Nanobody mutations against a Rhizobium meliloti DUF4142 protein

A histidine on a target helix, ringed by the nanobody's CDR2 side chains, is the most distinctive residue of this site on the DUF4142 domain-containing protein from Rhizobium meliloti. Nearby lie a patch of leucines, a tyrosine and a short loop bearing an aspartate. Every structure here, and every gain, loss or lack of change, is a computed estimate rather than a measurement.

Target sequence: MDEKHAAELEKLRNAQGEQFDAAYVQAQLAAHQEALKLLQTYAQGGDSEPLKAHAAKTAPVVQGHLEHAQKLSGG

Starting nanobody: QVQLQESGGGLVEAGGSLRLSCLGSGLTFRIVVRGWFRQAPGKEREFVASIIISTGNTNYADSVKGRFTISRDNAKNTVYLQMSSLKPEDTAVYYCAGALRSGRTVWGQGTQVTVSS

Co-folded model of the target and the binder:
């Protein structure tokens, strides 16, 4: 879940103008930020190597997409 | 406390399909990643597939890519493993797993899958 997710959020905002539900967008961003924190925590301290590896692999991709999406929504 | 319970195992012919389910109960919001592992007699438990609960992002062992699909239904607190094109070497006890935010892994009791030639 990457550039496509960030682009989809921006597309929805643009299609509905300034009245688009900003609360929904902020809730989605906040939920993804929390999920990222949990992934990073498990990647560092988890006791299952394959699940730890999955979390570690996904966390930086999610981080990059969230930073990109935050720029677009804030910008 | 989190508990996981597998179901759906059984005997199936080579080339066949089977769907495993893993029902979660208790404090399941603590699970970050859910997955499937398997253990054949005399072998170590091996990774099969996993899914990041919050994003739906999936990962697979090379031996099952293209044949197995992990999915989730968060409303039912259930994760599935759809297995197709089954081979005798897929015979194993299948365990579902939940990676907790504390760093611990919770395991189910296991369900037997036997693939006959």

Numbering runs sequentially along each chain, without an antibody scheme. At the start, binder S50, I52, N57 and N59 surround the histidine, target H54. Binder V32, A99 and R101 cover target L38, L39, Y42 and L51, while framework F37 and F47 meet the target around P50. Binder G103 and T105 hydrogen-bond to the target loop at D47.

Round 1 makes S54K/N57F/R104S in the binder. S54 grazes target A35, N57 hydrogen-bonds to target H54 and T58, and R104 brushes target Y42 and D47. The result is a predicted loss. F57 lies against target T58, V61 and H65, K54 only skims E34 and L38, and binder T105 gains contact with target S48. Losing the hydrogen bond from position 57 to H54 may outweigh the added packing, though the mutations are not tested apart.

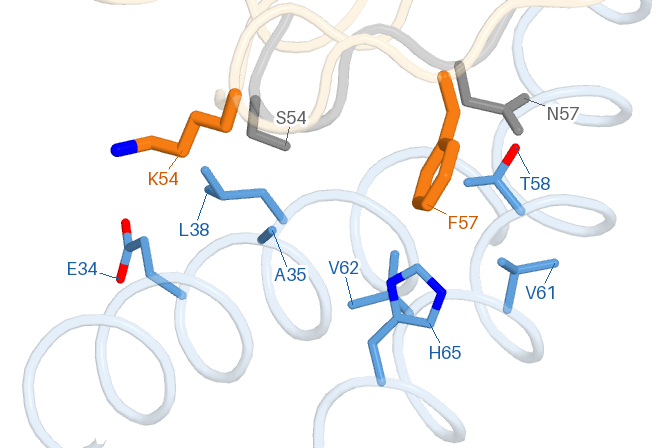
Binder N57F and S54K near target E34, L38, T58, V61 and H65, with old side chains gray, new ones orange and target residues blue. Dashes in these pictures mark polar contacts in a single prediction; only those that persist from model to model count as bonds in the text.

Round 2 tries S50D/S54E/T105S, again on the starting design. S50 hydrogen-bonds to target H54, S54 sits at the edge of target A35, and T105 bonds to target Y42 and D47. The calculation strongly disfavors the variant and cannot place it reliably. Added negative charge may be costly, particularly within the interface at position 50.

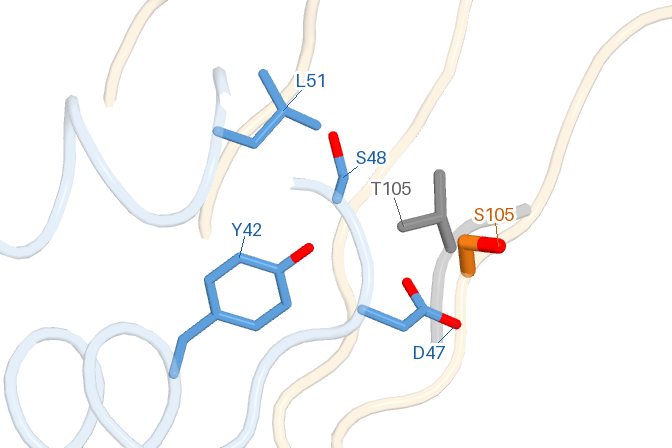
T105S, overlaid on the earlier design's pose, beside target Y42, D47, S48 and L51.

Round 3 tests R101L alone, where the CDR3 arginine rests on target L38. This is computed to be favorable and becomes the best design so far. L101 rests on the same residue. Leucine probably supplies that nonpolar contact without holding a charge beside a hydrophobic surface.

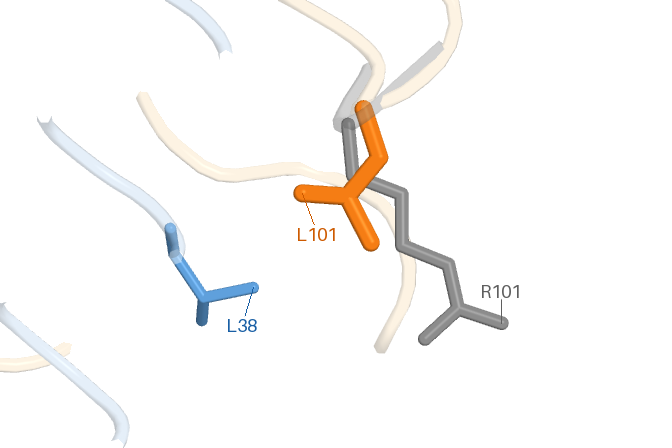
R101L next to target L38.

Round 4 introduces S54I/N57S/A99S. S54 scarcely reaches target A35, N57 bonds to target H54 and T58, and A99 contacts target Y42 and L51. By the model, this variant is more likely to bind, and all three mutations carry forward. I54 packs against target H32 and A35, S57 keeps the bonds to H54 but releases T58, and S99 stays on Y42. Binder R30 also forms a salt bridge with target E34. The larger hydrophobic side chain at 54 plausibly fills space that serine leaves open, but its share of the gain is not isolated.

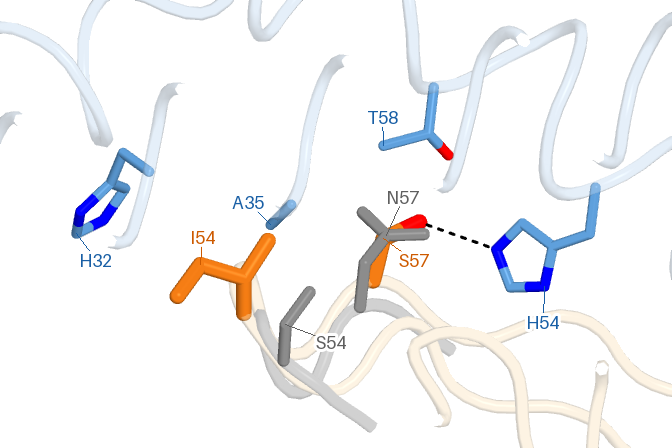
N57S and S54I with target H32, A35, H54 and T58.

Round 5 applies G35R/S50P/T105A. G35 lies just within reach of target L51, S50 bonds to target H54, and T105 bonds to target Y42 and D47. A large predicted loss follows, with no dependable pose. Proline and alanine lack the hydroxyls of the residues they replace, and arginine adds bulk and charge near a leucine. Any of these could be responsible.

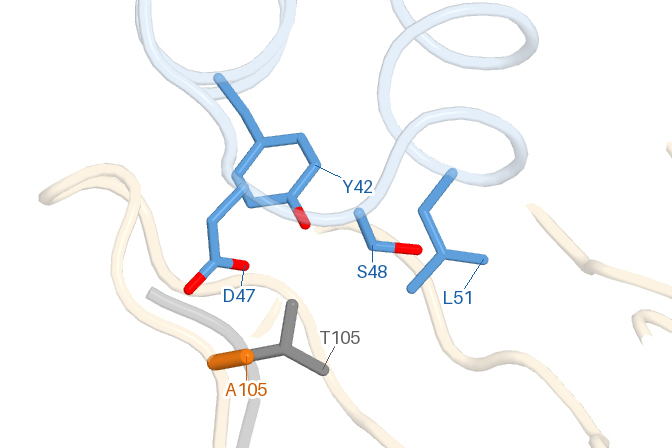
T105A, placed on the earlier design's pose, among target Y42, D47, S48 and L51.

Round 6 combines R34M/S57N/S99A. R34 has no consistent target contact, S57 bonds to target H54 through both side chain and backbone, and S99 touches target Y42. The combination is computed to be unfavorable. N57 retains the side-chain bond but loses the backbone one, A99 still touches Y42, and binder R30 loses its salt bridge. Because I54 remains, the serines may contribute to the earlier gain, or R34 may support the binder's shape.

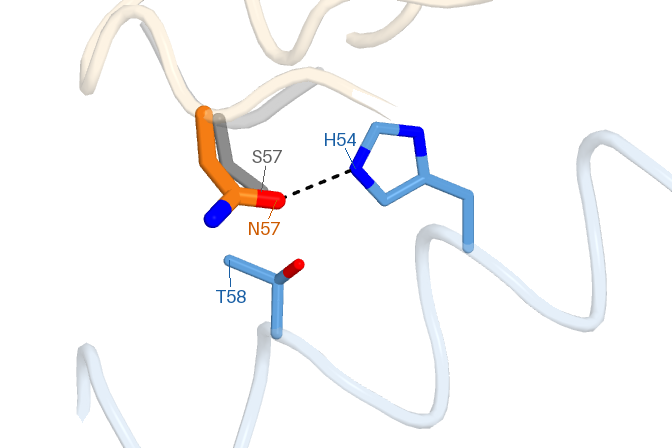
S57N beside target H54 and T58.

In round 7 the mutations are I54L/T58P/A97R. I54 sits on target H32 and A35, while binder T58 and A97 only brush target H54 and L51, respectively. The model finds this design far less likely to bind. L54 keeps the same partners, and R97 packs against L51 and forms a salt bridge with target D47. However, the pose shifts, breaking the bonds from binder G103 to target D47, T105 to Y42, and R30 to E34. The long arginine may gain its salt bridge by displacing CDR3.

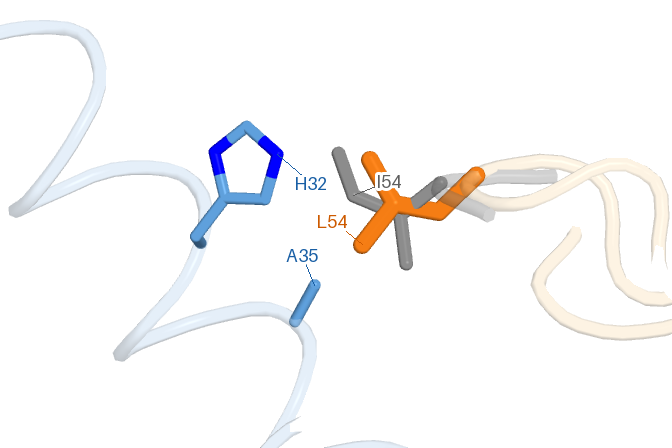
I54L against target H32 and A35.

Round 8 makes T55P/N59G/L101N. In the best design so far, T55 touches target H5, N59 lies on target H54 and bonds to K57, and L101 covers target L38. The calculation disfavors the change. P55 now meets target T58 and V62, but G59 hardly reaches H54, and N101 only skims L38 and T41. Thinner packing over the histidine and the leucine is a likely cause.

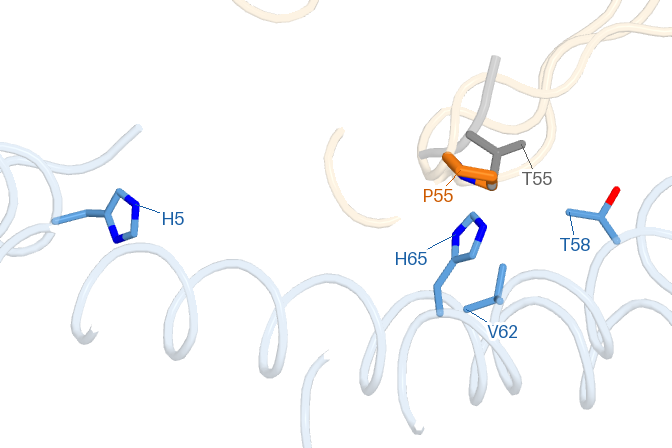
T55P with target H5, T58, V62 and H65.

Round 9 tests I52W/S99E/G103N. I52 nestles among target L39, H54 and T58, S99 contacts target Y42, and G103 pairs its backbone with that of target D47. The set is computed to be strongly unfavorable, and no trustworthy complex emerges. Tryptophan may be too large for the space at 52, although the new charge at 99 or the loss of glycine's flexibility could also matter.

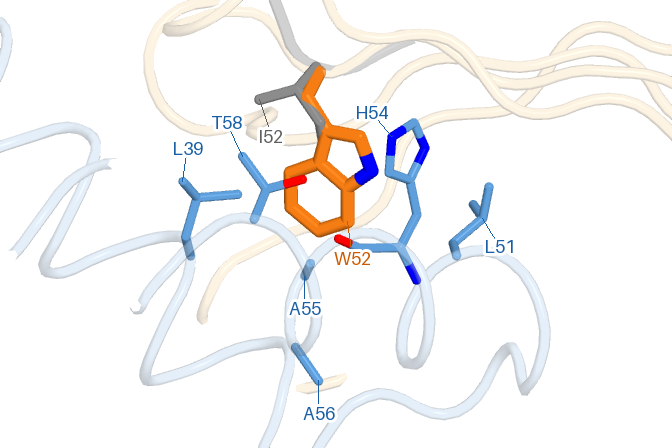
I52W, superimposed on the earlier design's pose, near target L39, L51, H54 and T58.

Round 10 changes one CDR2 residue, T55R, where the threonine touches target H5. The predicted loss is large. The binder has no reliable placement, so contacts cannot explain the result, but this mutation alone accounts for it. A long, charged side chain may be hard to accommodate here.

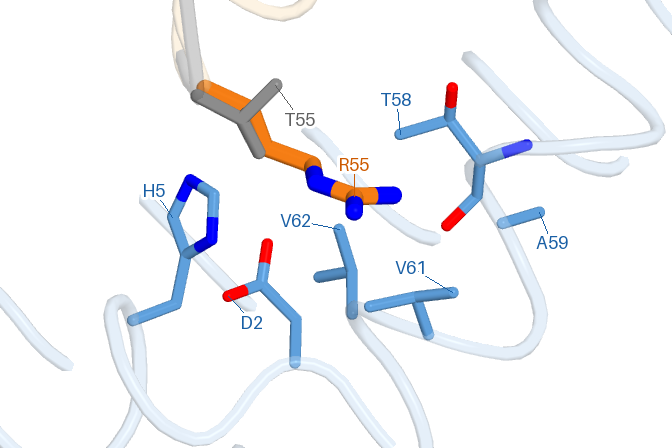
T55R, laid onto the earlier design's pose, near target D2, H5, T58 and V62.

Round 11 brings in S50R/L100V/R104L. S50 bonds to target H54, while L100 and R104 make only glancing contact with target Y42, and R104 with D47 too. This variant is much less likely to bind, by the model, and its pose is unresolved. Arginine crowding the histidine is a reasonable guess. Aspartate and proline at 50 also accompany large losses, though always alongside other mutations.

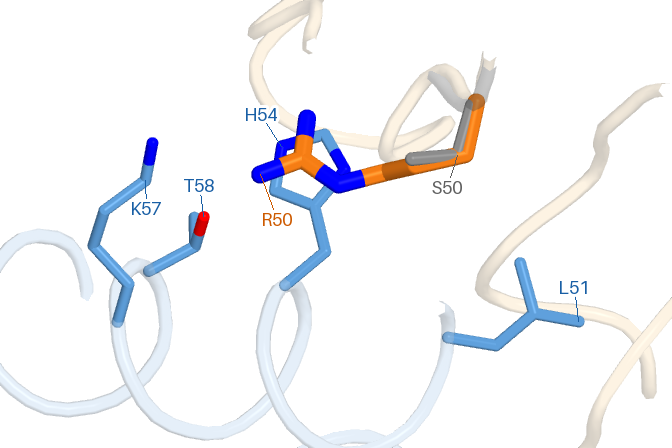
S50R, overlaid on the earlier design's pose, with target L51, H54, K57 and T58.

Round 12 tries R30N/S99A/L101P. R30 forms the salt bridge with target E34, S99 touches target Y42, and L101 rests on target L38. The computed effect is about neutral, so the best design so far stays. N30 gives up the salt bridge and just brushes L38, while A99 and P101 preserve the packing. The salt bridge and the hydroxyl at 99 look dispensable, unless proline offsets their loss.

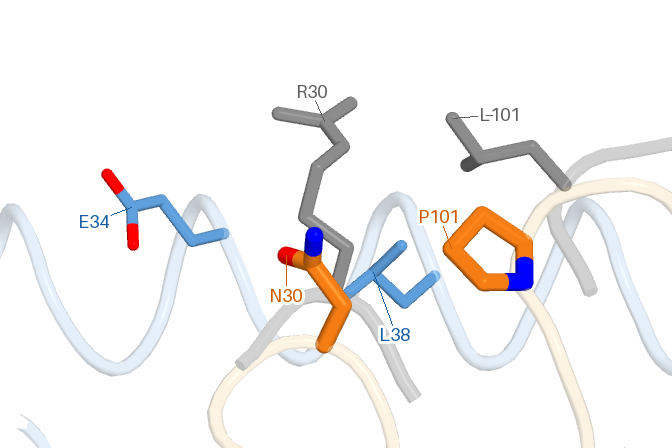
L101P and R30N near target E34 and L38.

Round 13 makes F29S, at a CDR1 position with no lasting target contact. The prediction is essentially unchanged, and the mutation is not kept. Serine makes no steady contact either, which probably explains why so different a side chain matters so little.

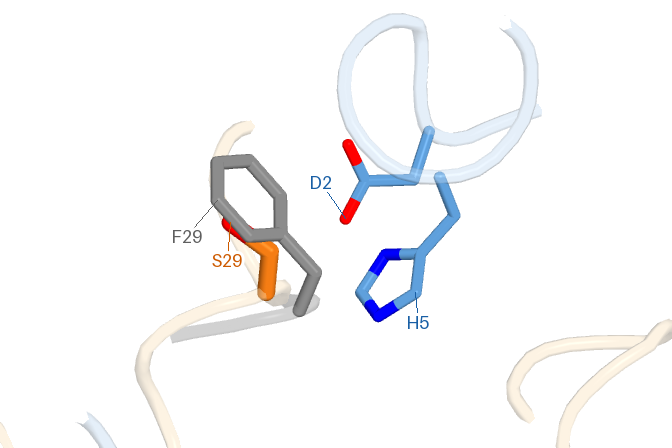
F29S with target D2 and H5, the old binder laid onto the new pose.

Round 14 applies I54S/S99N/L101R. I54 contacts target H32 and A35, S99 target Y42, and L101 target L38. The variant is heavily disfavored by the calculation. In a shifted pose, S54 only grazes A35 and V62, N99 stays on Y42, and R101 trades L38 for a salt bridge with target E34. The result fits the idea that nonpolar packing at 54 and 101 is worth more than an added charge pair.

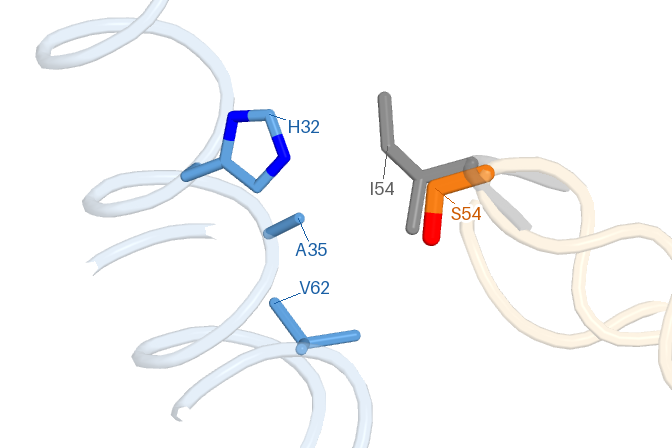
I54S beside target H32, A35 and V62.

Round 15 combines V32A/I51Y/L101P. V32 lies against target A35, L38 and L39, I51 has marginal contact with target H54, and L101 covers L38. The outcome is a predicted gain, making this the best design so far. A32 keeps L38 and L39, P101 keeps L38, and Y51 remains marginal. Binder T55 gains packing against target T58, while S57 loses its backbone bond to H54. These contacts do not clearly explain the gain. A smaller residue at 32 and a stiffer CDR3 might let the binder seat better.

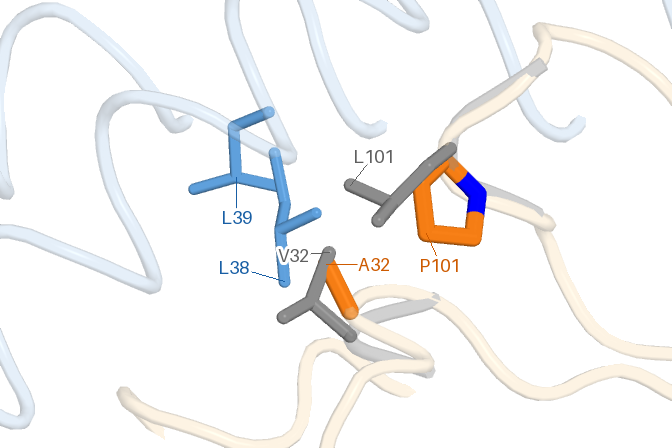
V32A and L101P at target L38 and L39, the old binder superimposed on the new pose.

Round 16 tests S99R, replacing the serine that touches target Y42. The model returns a large loss. The binder adopts a different pose, with R99 bonding to target Q16, packing against F20 and Y24, and forming a salt bridge with D21. Arginine probably cannot fit beside Y42, and its new contacts do not make up for the original arrangement.

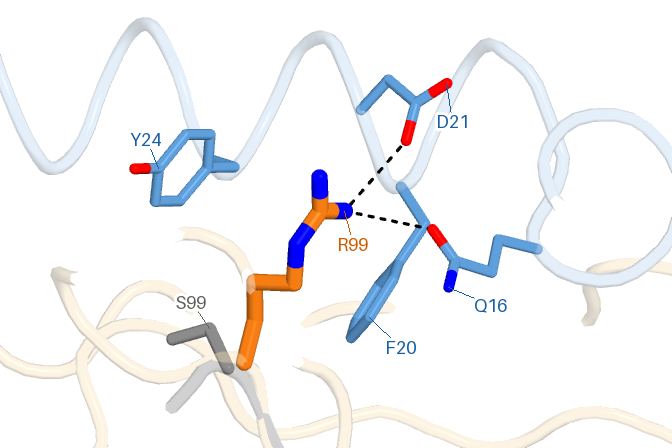
S99R with target Q16, F20, D21 and Y24, the old binder overlaid on the new pose.

The overall best is the round 15 design, which carries V32A/I51Y/S54I/N57S/A99S/R101P relative to the start. By the model it is far more likely to bind than the starting nanobody, and its interface is predicted with confidence.

Final nanobody: QVQLQESGGGLVEAGGSLRLSCLGSGLTFRIAVRGWFRQAPGKEREFVASYIIITGSTNYADSVKGRFTISRDNAKNTVYLQMSSLKPEDTAVYYCAGSLPSGRTVWGQGTQVTVSS

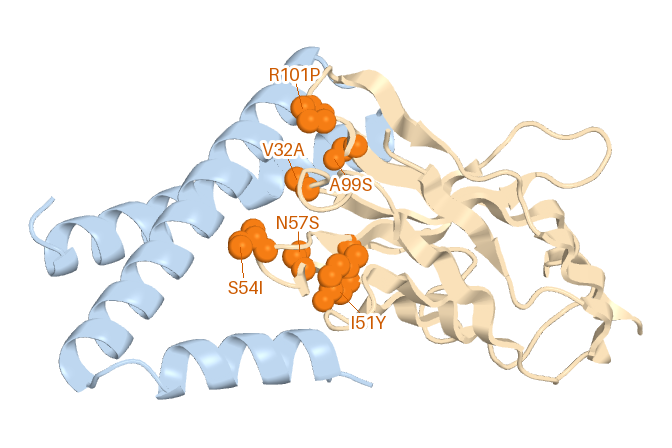
The final complex, with the target pale blue, the binder pale orange and side chains that differ from the start as orange spheres.

The predictions favor a binder that covers the target helix from A31 to L39 with nonpolar side chains: isoleucine at 54, a small residue such as alanine at 32, and leucine or proline at 101. Around target H54 they favor compact hydrogen-bonding residues, binder S50, S57 and N59, with I52 packed alongside and T55 against target T58. Binder V33, F37 and F47 cover target P50 and L51. At target Y42 and D47, the favored designs keep serine or alanine at 99, glycine at 103 and threonine at 105.

The predictions argue most directly against arginine at binder positions 55, 99 and 101, each compared alone. Combined mutations also caution against replacing S50 or T105, or adding bulk at 35, 52, 57 or 97. New salt bridges bring no predicted benefit when they come with a displaced pose, so the calculation favors preserving the close packing and the hydrogen bonds to target H54 and D47.